The target is the RAMA domain of the DNA methyltransferase CcrM from Brucella abortus biovar 1: LGKAELTVMTGKRAEPRVAFTSVMEAGLLRPGTVLCDERRRFAAIVRADGTLTANGEAGSIHRIGARVQGFDACNGWTFWHFEENGVLKPIDALRKIIREQMA

The starting design is a 65-residue minibinder with three helices: PSEDERELEEIYELFDQIGDPAFDAITSIAIRNGPEEVNVEEVPEQFREPFLRLRNFIRRRAAQR

Here is the predicted structure of the unmutated complex.
């Protein structure tokens, strides 16, 4: 029970796990891209290693999203947005592209 | 890493695994407004365990404050 690992069986049957680095490796976001939240209150820069940096701190899309908001947690897939043709979209849209390629 | 950090990393791996609007909305409410704002009986069955892990973590953090 204390070893409830990343191999939770429901994940294998429902949706393939997508790490943010997969989005980078597919070329869907470039290092140096600026991400922001829906209301443009916070921003972070994508690094080549798949972390974000904001306010001098680096970490995962989830960790940095929590840190900039001052919350205990954050789902970075829905919090961070990229701009496409003048429209902000959550980066989860890029994850969906990856999952469709895996299907 | 501390137990809290390890637990949070496991929760984040679940966030990477689950991509569903209902789960995203439920977890957003729990994070922003507090886990007590989510009725567990209304959480879809497949997301209940992941949600309870998030709720436990948030409650534990709140107790430490």
């Amino acid at each position: 029970l204390g070893k409830a690992e990343l191999t939770v069986m429901t994940g294998k049957r429902a949706e393939p796990r997508v790490a943010f680095t997969s989005v980078m490796e597919a070329g869907l976001l470039r290092p140096g891209t600026v991400l922001c939240d829906e209301r443009r209150r916070f921003a972070a820069i994508v690094r080549a290693d798949g972390t974000l940096t904001a306010n001098g701190e680096a970490g995962s899309i989830h960790r940095i999203g929590a840190r900039v908001q001052g919350f205990d947690a954050c789902n970075g897939w829905t919090f961070w947005h990229f701009e496409e043709n003048g429209v902000l979209k959550p980066i989860d849209a890029l994850r969906k592209i990856i999952r469709e390629q895996m299907a | 890493p501390s137990e809290d950090e390890r637990e949070l990393e496991e929760i984040y791996e679940l966030f990477d695994q689950i991509g569903d609007p209902a789960f995203d909305a439920i977890t957003s409410i729990a994070i922003r407004n507090g886990p007590e704002e989510v009725n567990v009986e209304e959480v879809p069955e497949q997301f209940r365990e992941p949600f309870l892990r998030l709720r436990n973590f948030i409650r534990r953090r709140a107790a430490q404050r």

The site combines target helix residues, including His62, Trp77, Thr78, Asp92, Arg95 and Arg99, with two loop stretches, Ala14 to Ala19 and Phe71 to Asn75. Binder helix 1 sets Tyr12, Phe15 and Asp16 around target His62, helix 2 lies against target Phe71, Ala73 and Thr78, and the end of helix 3 meets target Asp72.

All structures and binding effects here are computed, so they are plausible estimates rather than measurements. Each variant is compared with its parent, the best design up to that point.

## Variant 1: I58L

I58L is predicted to be tolerated, with no clear change in binding. In binder helix 3, isoleucine and leucine alike only graze target Asp72. New contacts appear elsewhere, including a salt bridge from binder Asp20 to target Lys12, but bring no evident benefit. The starting design remains the parent.

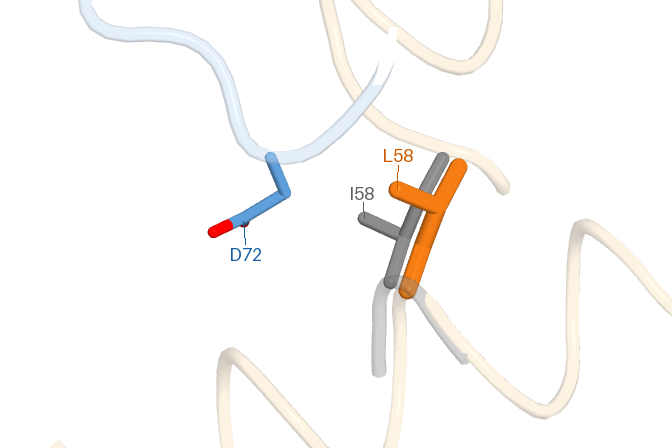
I58L beside target Asp72, with the old side chain in gray, the new one in orange and target residues in blue. The close-ups each come from a single predicted structure, whose polar contacts are dashed; the text follows the consensus of the predictions, so the two can differ.

## Variant 2: D24Q

D24Q is expected to enhance affinity. Asp24, in binder helix 2, rests against target Thr78 but holds its negative charge close to that of target Asp92. Glutamine keeps the Thr78 contact and hydrogen bonds to Asp92. The likely benefit is that a neutral amide replaces repulsion between carboxylates with a favorable pairing. This variant becomes the parent.

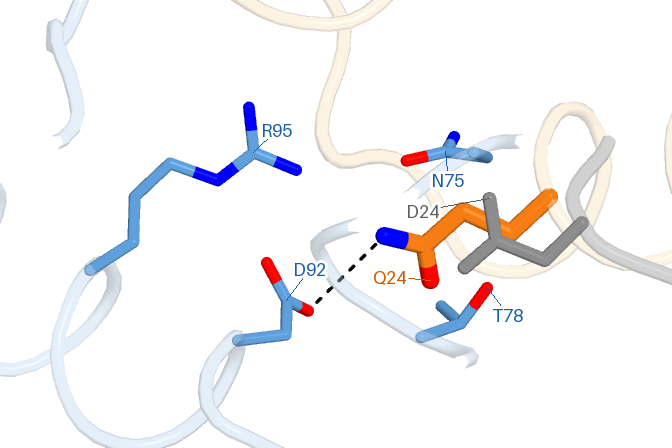
D24Q with target Asn75, Thr78, Asp92 and Arg95.

## Variant 3: Q17R+R61L

Q17R+R61L gives a large predicted loss and is dropped. In the parent, Gln17 of helix 1 hydrogen bonds to the backbone of target Arg13 and Glu15, while Arg61 of helix 3 forms a salt bridge with target Asp72. The variant cannot be placed reliably on the target. Added positive charge near an arginine-rich loop may be unfavorable, as may leucine beside a carboxylate, but the effects cannot be separated.

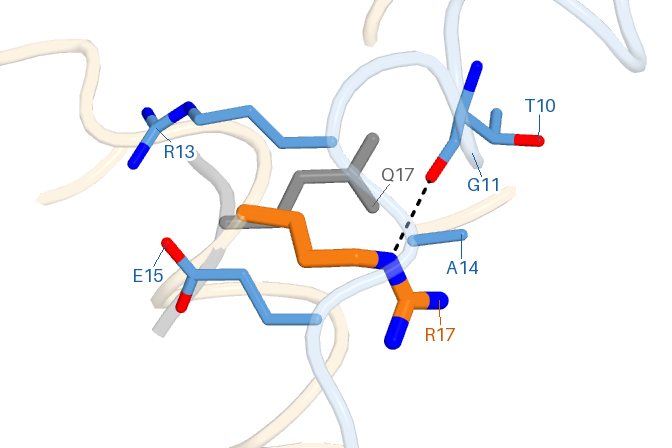
Q17R with target Thr10, Gly11, Arg13, Ala14 and Glu15, the parent overlaid on the new pose.

## Variant 4: E45M+R65Y

The E45M+R65Y variant is expected to be a much weaker binder. Position 45, in binder helix 3, has no stable target contact with either side chain. At the binder's C-terminus, Arg65 forms a salt bridge with target Asp72, which the uncharged tyrosine hardly reaches. Losing that pair is the most visible explanation, although E45M may contribute. The parent stays.

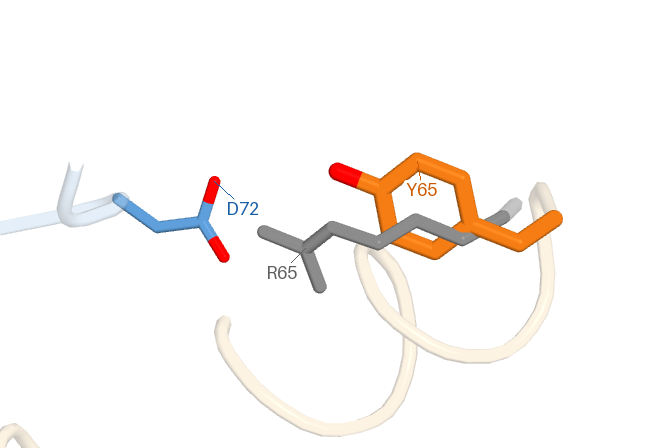
R65Y beside target Asp72.

## Variant 5: Y12Q+I31M

Y12Q+I31M is predicted to be severely damaging and is not kept. Binder Tyr12 lies against target His62 and Ala73 and hydrogen bonds to the Cys74 backbone. From helix 2, binder Ile31 covers target Phe71, Ala73 and Cys74. No dependable arrangement emerges for the variant. Flexible side chains may fit this surface less well than a ring and a branched hydrophobe, but neither substitution is tested alone.

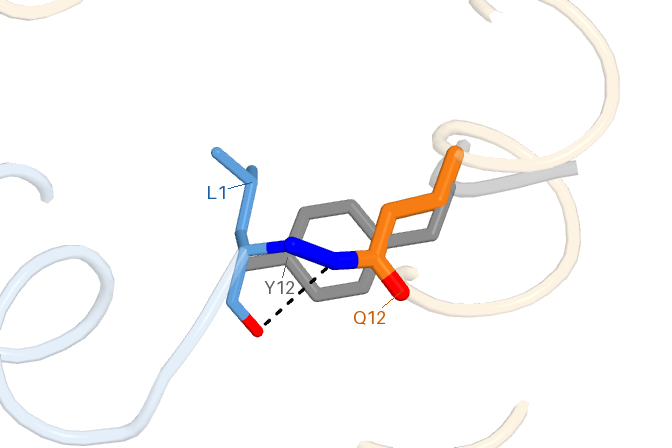
Y12Q with target Leu1, the parent overlaid on the new pose.

## Variant 6: Y12W+R61H

Y12W+R61H is predicted to diminish binding sharply. Binder Trp12 keeps the contact with target His62 and the bond to the Cys74 backbone, but the binder shifts and its Phe15 leaves target His62, Cys74 and Asn75. The larger ring may be displacing that neighbor. Binder His61 still touches target Asp72, without the salt bridge. Either change could matter, and neither is kept.

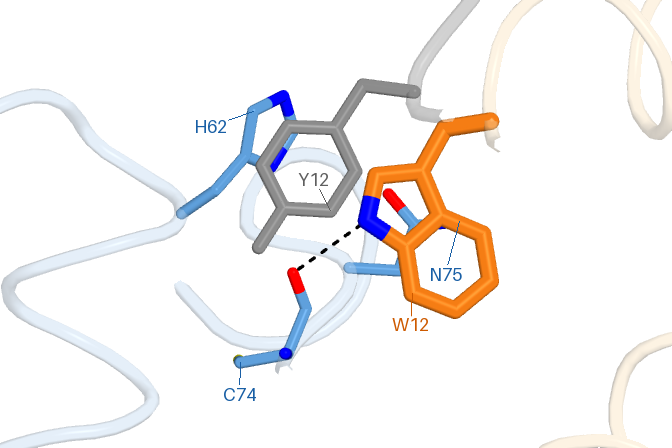
Y12W with target His62, Cys74 and Asn75, the parent overlaid on the new pose.

## Variant 7: D16Y+E45V

A large predicted loss follows D16Y+E45V, so the parent stays. Binder Asp16 hydrogen bonds to target His62 and Trp77 and pairs with Arg17, while its backbone bonds to target Val18, Arg95 and Arg99. The variant's placement is uncertain. Since binder Glu45 has no lasting target contact, the likelier cause is a bulky ring replacing a small carboxylate in this polar network.

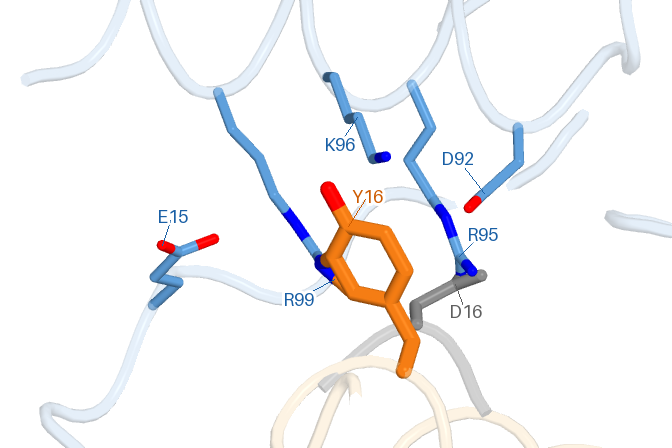
D16Y with target Glu15, Asp92, Arg95, Lys96 and Arg99, the parent overlaid on the new pose.

## Variant 8: T27I

T27I is expected to reduce affinity greatly and is set aside. Thr27, in binder helix 2, only brushes target Asn75, whereas isoleucine presses against it. Meanwhile binder Tyr12 loses its hold on target Ala73 and Cys74, and binder Gln24 loses its bond to target Asp92. Extra nonpolar bulk here apparently gains a local contact at the expense of more useful ones nearby.

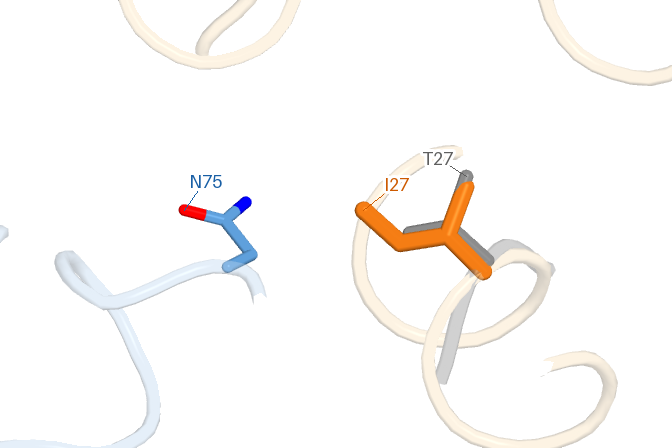
T27I beside target Asn75.

## Variant 9: E13A+S28N

E13A+S28N brings a slight predicted gain and becomes the parent. Ser28, in binder helix 2, has no consistent partner, but the longer asparagine hydrogen bonds to target Thr78. In helix 1, binder position 13 skims target Arg17 before and after, and binder Asp16 loses its salt bridge to that arginine. The new hydrogen bond plausibly helps, though its share is not isolated.

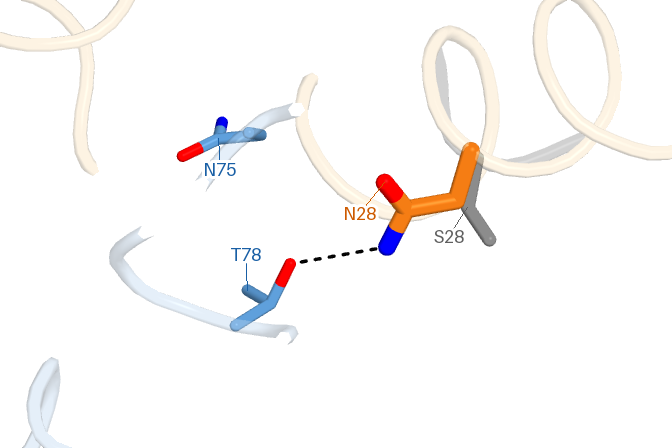
S28N with target Asn75 and Thr78.

## Variant 10: G19S+I58L

G19S+I58L leaves predicted binding about the same. Gly19, in the loop after binder helix 1, makes only marginal contact, while serine hydrogen bonds to target Glu15 and Arg99. Binder position 58 stays at the fringe of target Asp72. The bonds from binder Gln24 and Asn28 to target Asp92 and Thr78 disappear, perhaps cancelling the additions. The parent is unchanged.

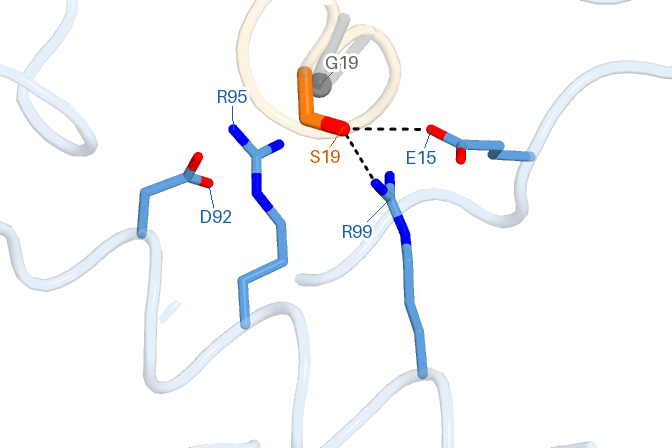
G19S with target Glu15, Asp92, Arg95 and Arg99.

## Variant 11: Q17E+E49A

Q17E+E49A is predicted to be tolerated, without advantage, and is not carried forward. Binder Glu17 gives up glutamine's contacts with target Val8, Glu15 and Arg17 and leans on Ala14, while keeping its backbone bond to target Arg99. In binder helix 3, Ala49 loses glutamate's contact with target Ala4. These side-chain contacts appear replaceable.

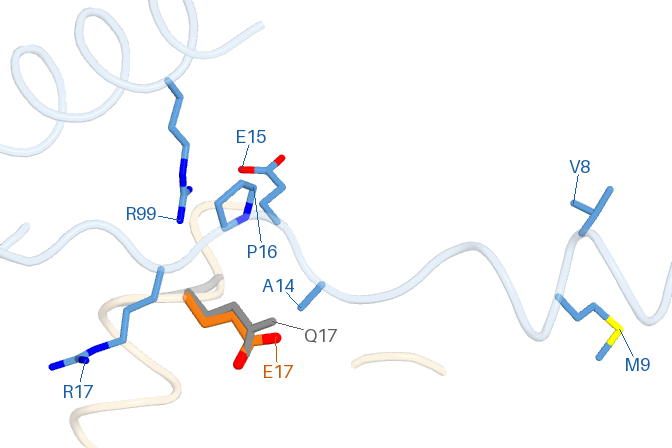
Q17E with target Val8, Met9, Ala14 to Arg17, and Arg99.

## Variant 12: T27Y+N28T

With T27Y+N28T, the design is expected to be a far weaker binder. Binder Tyr27 reaches further than threonine and bonds to the backbone of target Ala73 and Asn75, but binder Thr28 loses the link to target Thr78. The bonds from binder Tyr12 to target Cys74 and binder Gln24 to target Asp92 also vanish, as with T27I. That repetition suggests crowding at position 27, though N28T may add to it. The parent stays.

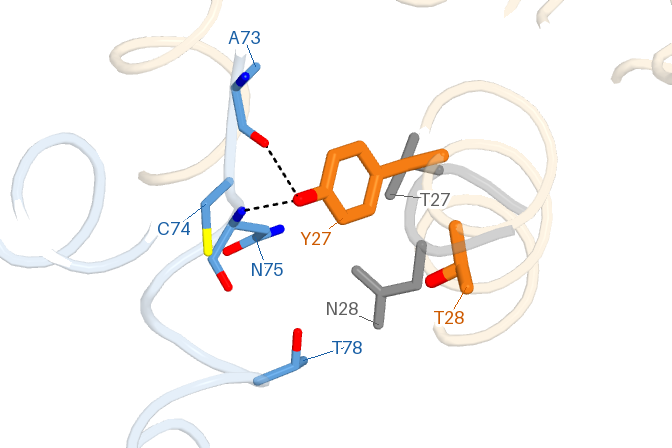
T27Y+N28T with target Ala73, Cys74, Asn75 and Thr78.

## Variant 13: G19S+R61K

G19S+R61K is predicted to be neutral and is not adopted. Binder Ser19 again bonds to target Glu15 and Arg99, while binder Asn28 releases target Thr78. Binder Lys61 stays against target Asp72 without arginine's salt bridge. That bridge seems dispensable in this setting, where a long, positive side chain remains.

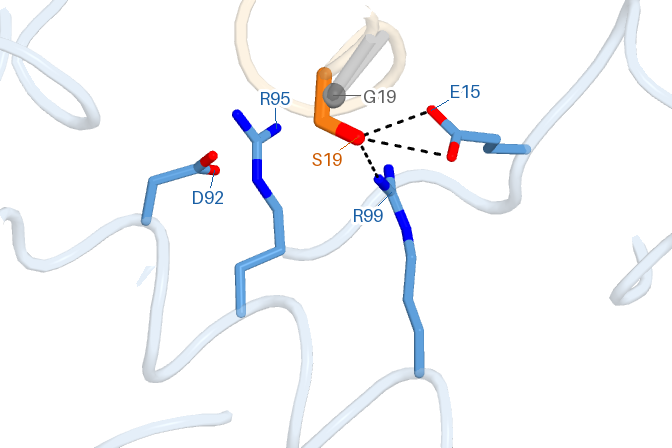
G19S among target Glu15, Asp92, Arg95 and Arg99.

## Variant 14: I18E

I18E is expected to leave affinity essentially unchanged. Binder Ile18, in the loop after helix 1, touches target Val8, whereas glutamate sits loosely near target Thr10, Arg95 and Arg99 and forms no salt bridge. So little response to a very different side chain suggests that the hydrophobic contact is not essential. The parent is retained.

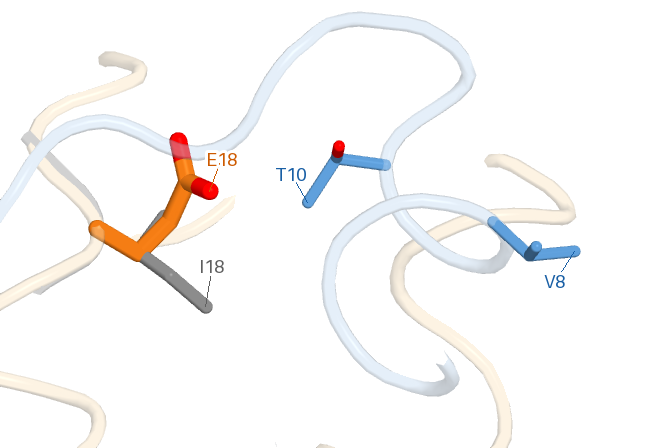
I18E with target Val8 and Thr10.

## Variant 15: G19S

G19S alone yields neither a predicted gain nor a loss, and the parent stands. Serine supplies a hydroxyl that glycine lacks and bonds to target Glu15 and Arg99, but binder Asn28 once more loses its bond to target Thr78. One polar interaction may simply be traded for another.

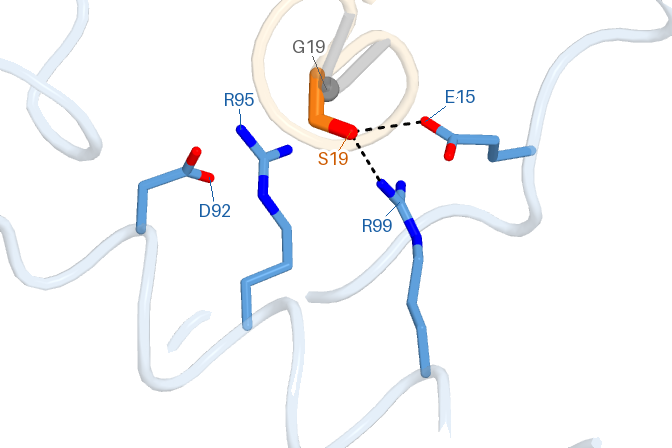
G19S near target Glu15, Asp92, Arg95 and Arg99.

## Variant 16: Q17D+I18F

Q17D+I18F is predicted to be highly damaging and is discarded. Binder Asp17 gains a salt bridge with target Arg17, and the backbone of binder Phe18 bonds to target Arg95. However, both positions leave target Val8, the bond to target Glu15 goes, and binder Asp16 loses its backbone pairing with target Val18. The substitutions may together distort the end of helix 1, with neither singled out.

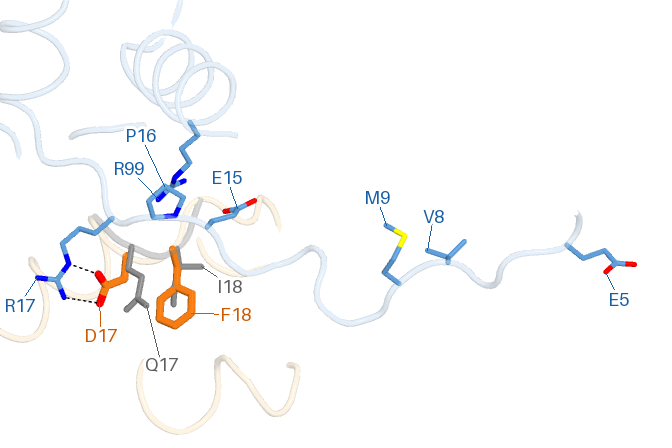
Q17D+I18F with target Glu5, Val8, Met9, Glu15 to Arg17, and Arg99.

## Variant 17: D16L+I31Y

D16L+I31Y is expected to reduce affinity steeply, so the parent stays. The modelled complex is too uncertain to show new contacts. Leucine cannot reproduce the side-chain bonds from binder Asp16 to target His62 and Trp77, and tyrosine may be too large where binder Ile31 meets target Phe71, Ala73 and Cys74. Either could account for the result.

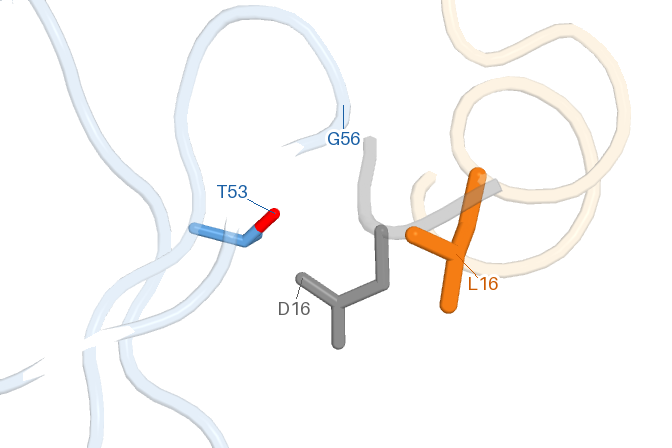
D16L with target Thr53 and Gly56, the parent overlaid on the new pose.

## Variant 18: G19S+I26A

G19S+I26A is predicted to boost binding slightly and is carried forward. Binder Ser19 bonds to target Glu15 and Arg99, and this time binder Asn28 keeps its bond to target Thr78. Because G19S alone is neutral, I26A appears to make the difference, at least alongside serine. Position 26, in binder helix 2, has no regular target contact before or after, so the contacts do not explain how.

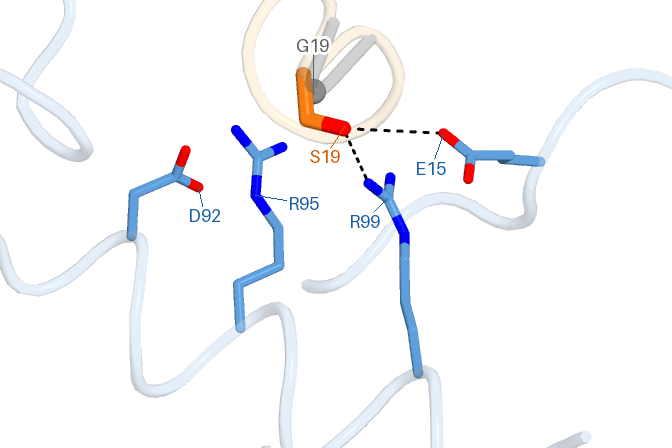
G19S alongside target Glu15, Asp92, Arg95 and Arg99.

## The resulting design

The best design overall carries E13A+G19S+D24Q+I26A+S28N: PSEDERELEEIYALFDQISDPAFQAATNIAIRNGPEEVNVEEVPEQFREPFLRLRNFIRRRAAQR

It is expected to be a much stronger binder than the starting design, and its interface is predicted with confidence.

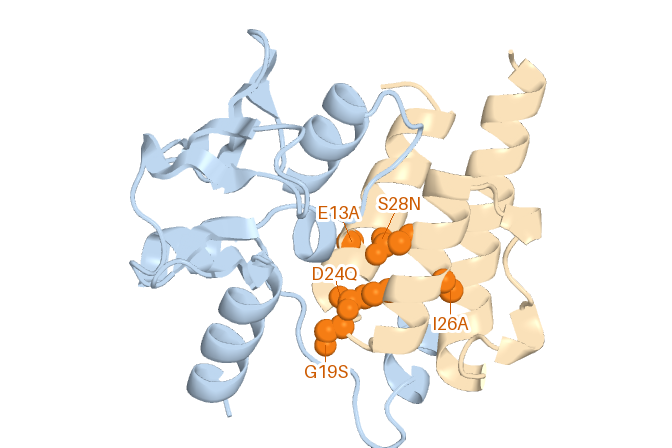
The whole final complex, with the target in pale blue, the binder in pale orange and side chains that differ from the start as orange spheres.

## What the target wants from a binder

The predictions favor keeping binder Tyr12 and Phe15 as aromatic partners for target His62 and the Ala73 to Asn75 stretch, with the branched hydrophobe Ile31 against target Phe71. They also favor a small carboxylate at binder position 16, bonded to target His62 and Trp77, with its backbone paired to target Val18. Near target Asp72, long positive side chains are preferred at binder positions 61 and 65. These preferences rest on contacts and paired substitutions.

Around that core, neutral polar groups are favored. The clearest case is binder Gln24 opposite target Asp92. Binder Asn28, facing target Thr78, and binder Ser19, facing target Glu15 and Arg99, accompany slight predicted gains when combined with alanine at positions 13 and 26, respectively.

The predictions argue against a negative charge at binder position 24, larger side chains at 27, and hydrophobic or aromatic replacements at 16. Added contacts are best avoided when they disturb those already made by binder Tyr12, Phe15, Asp16 or Gln24.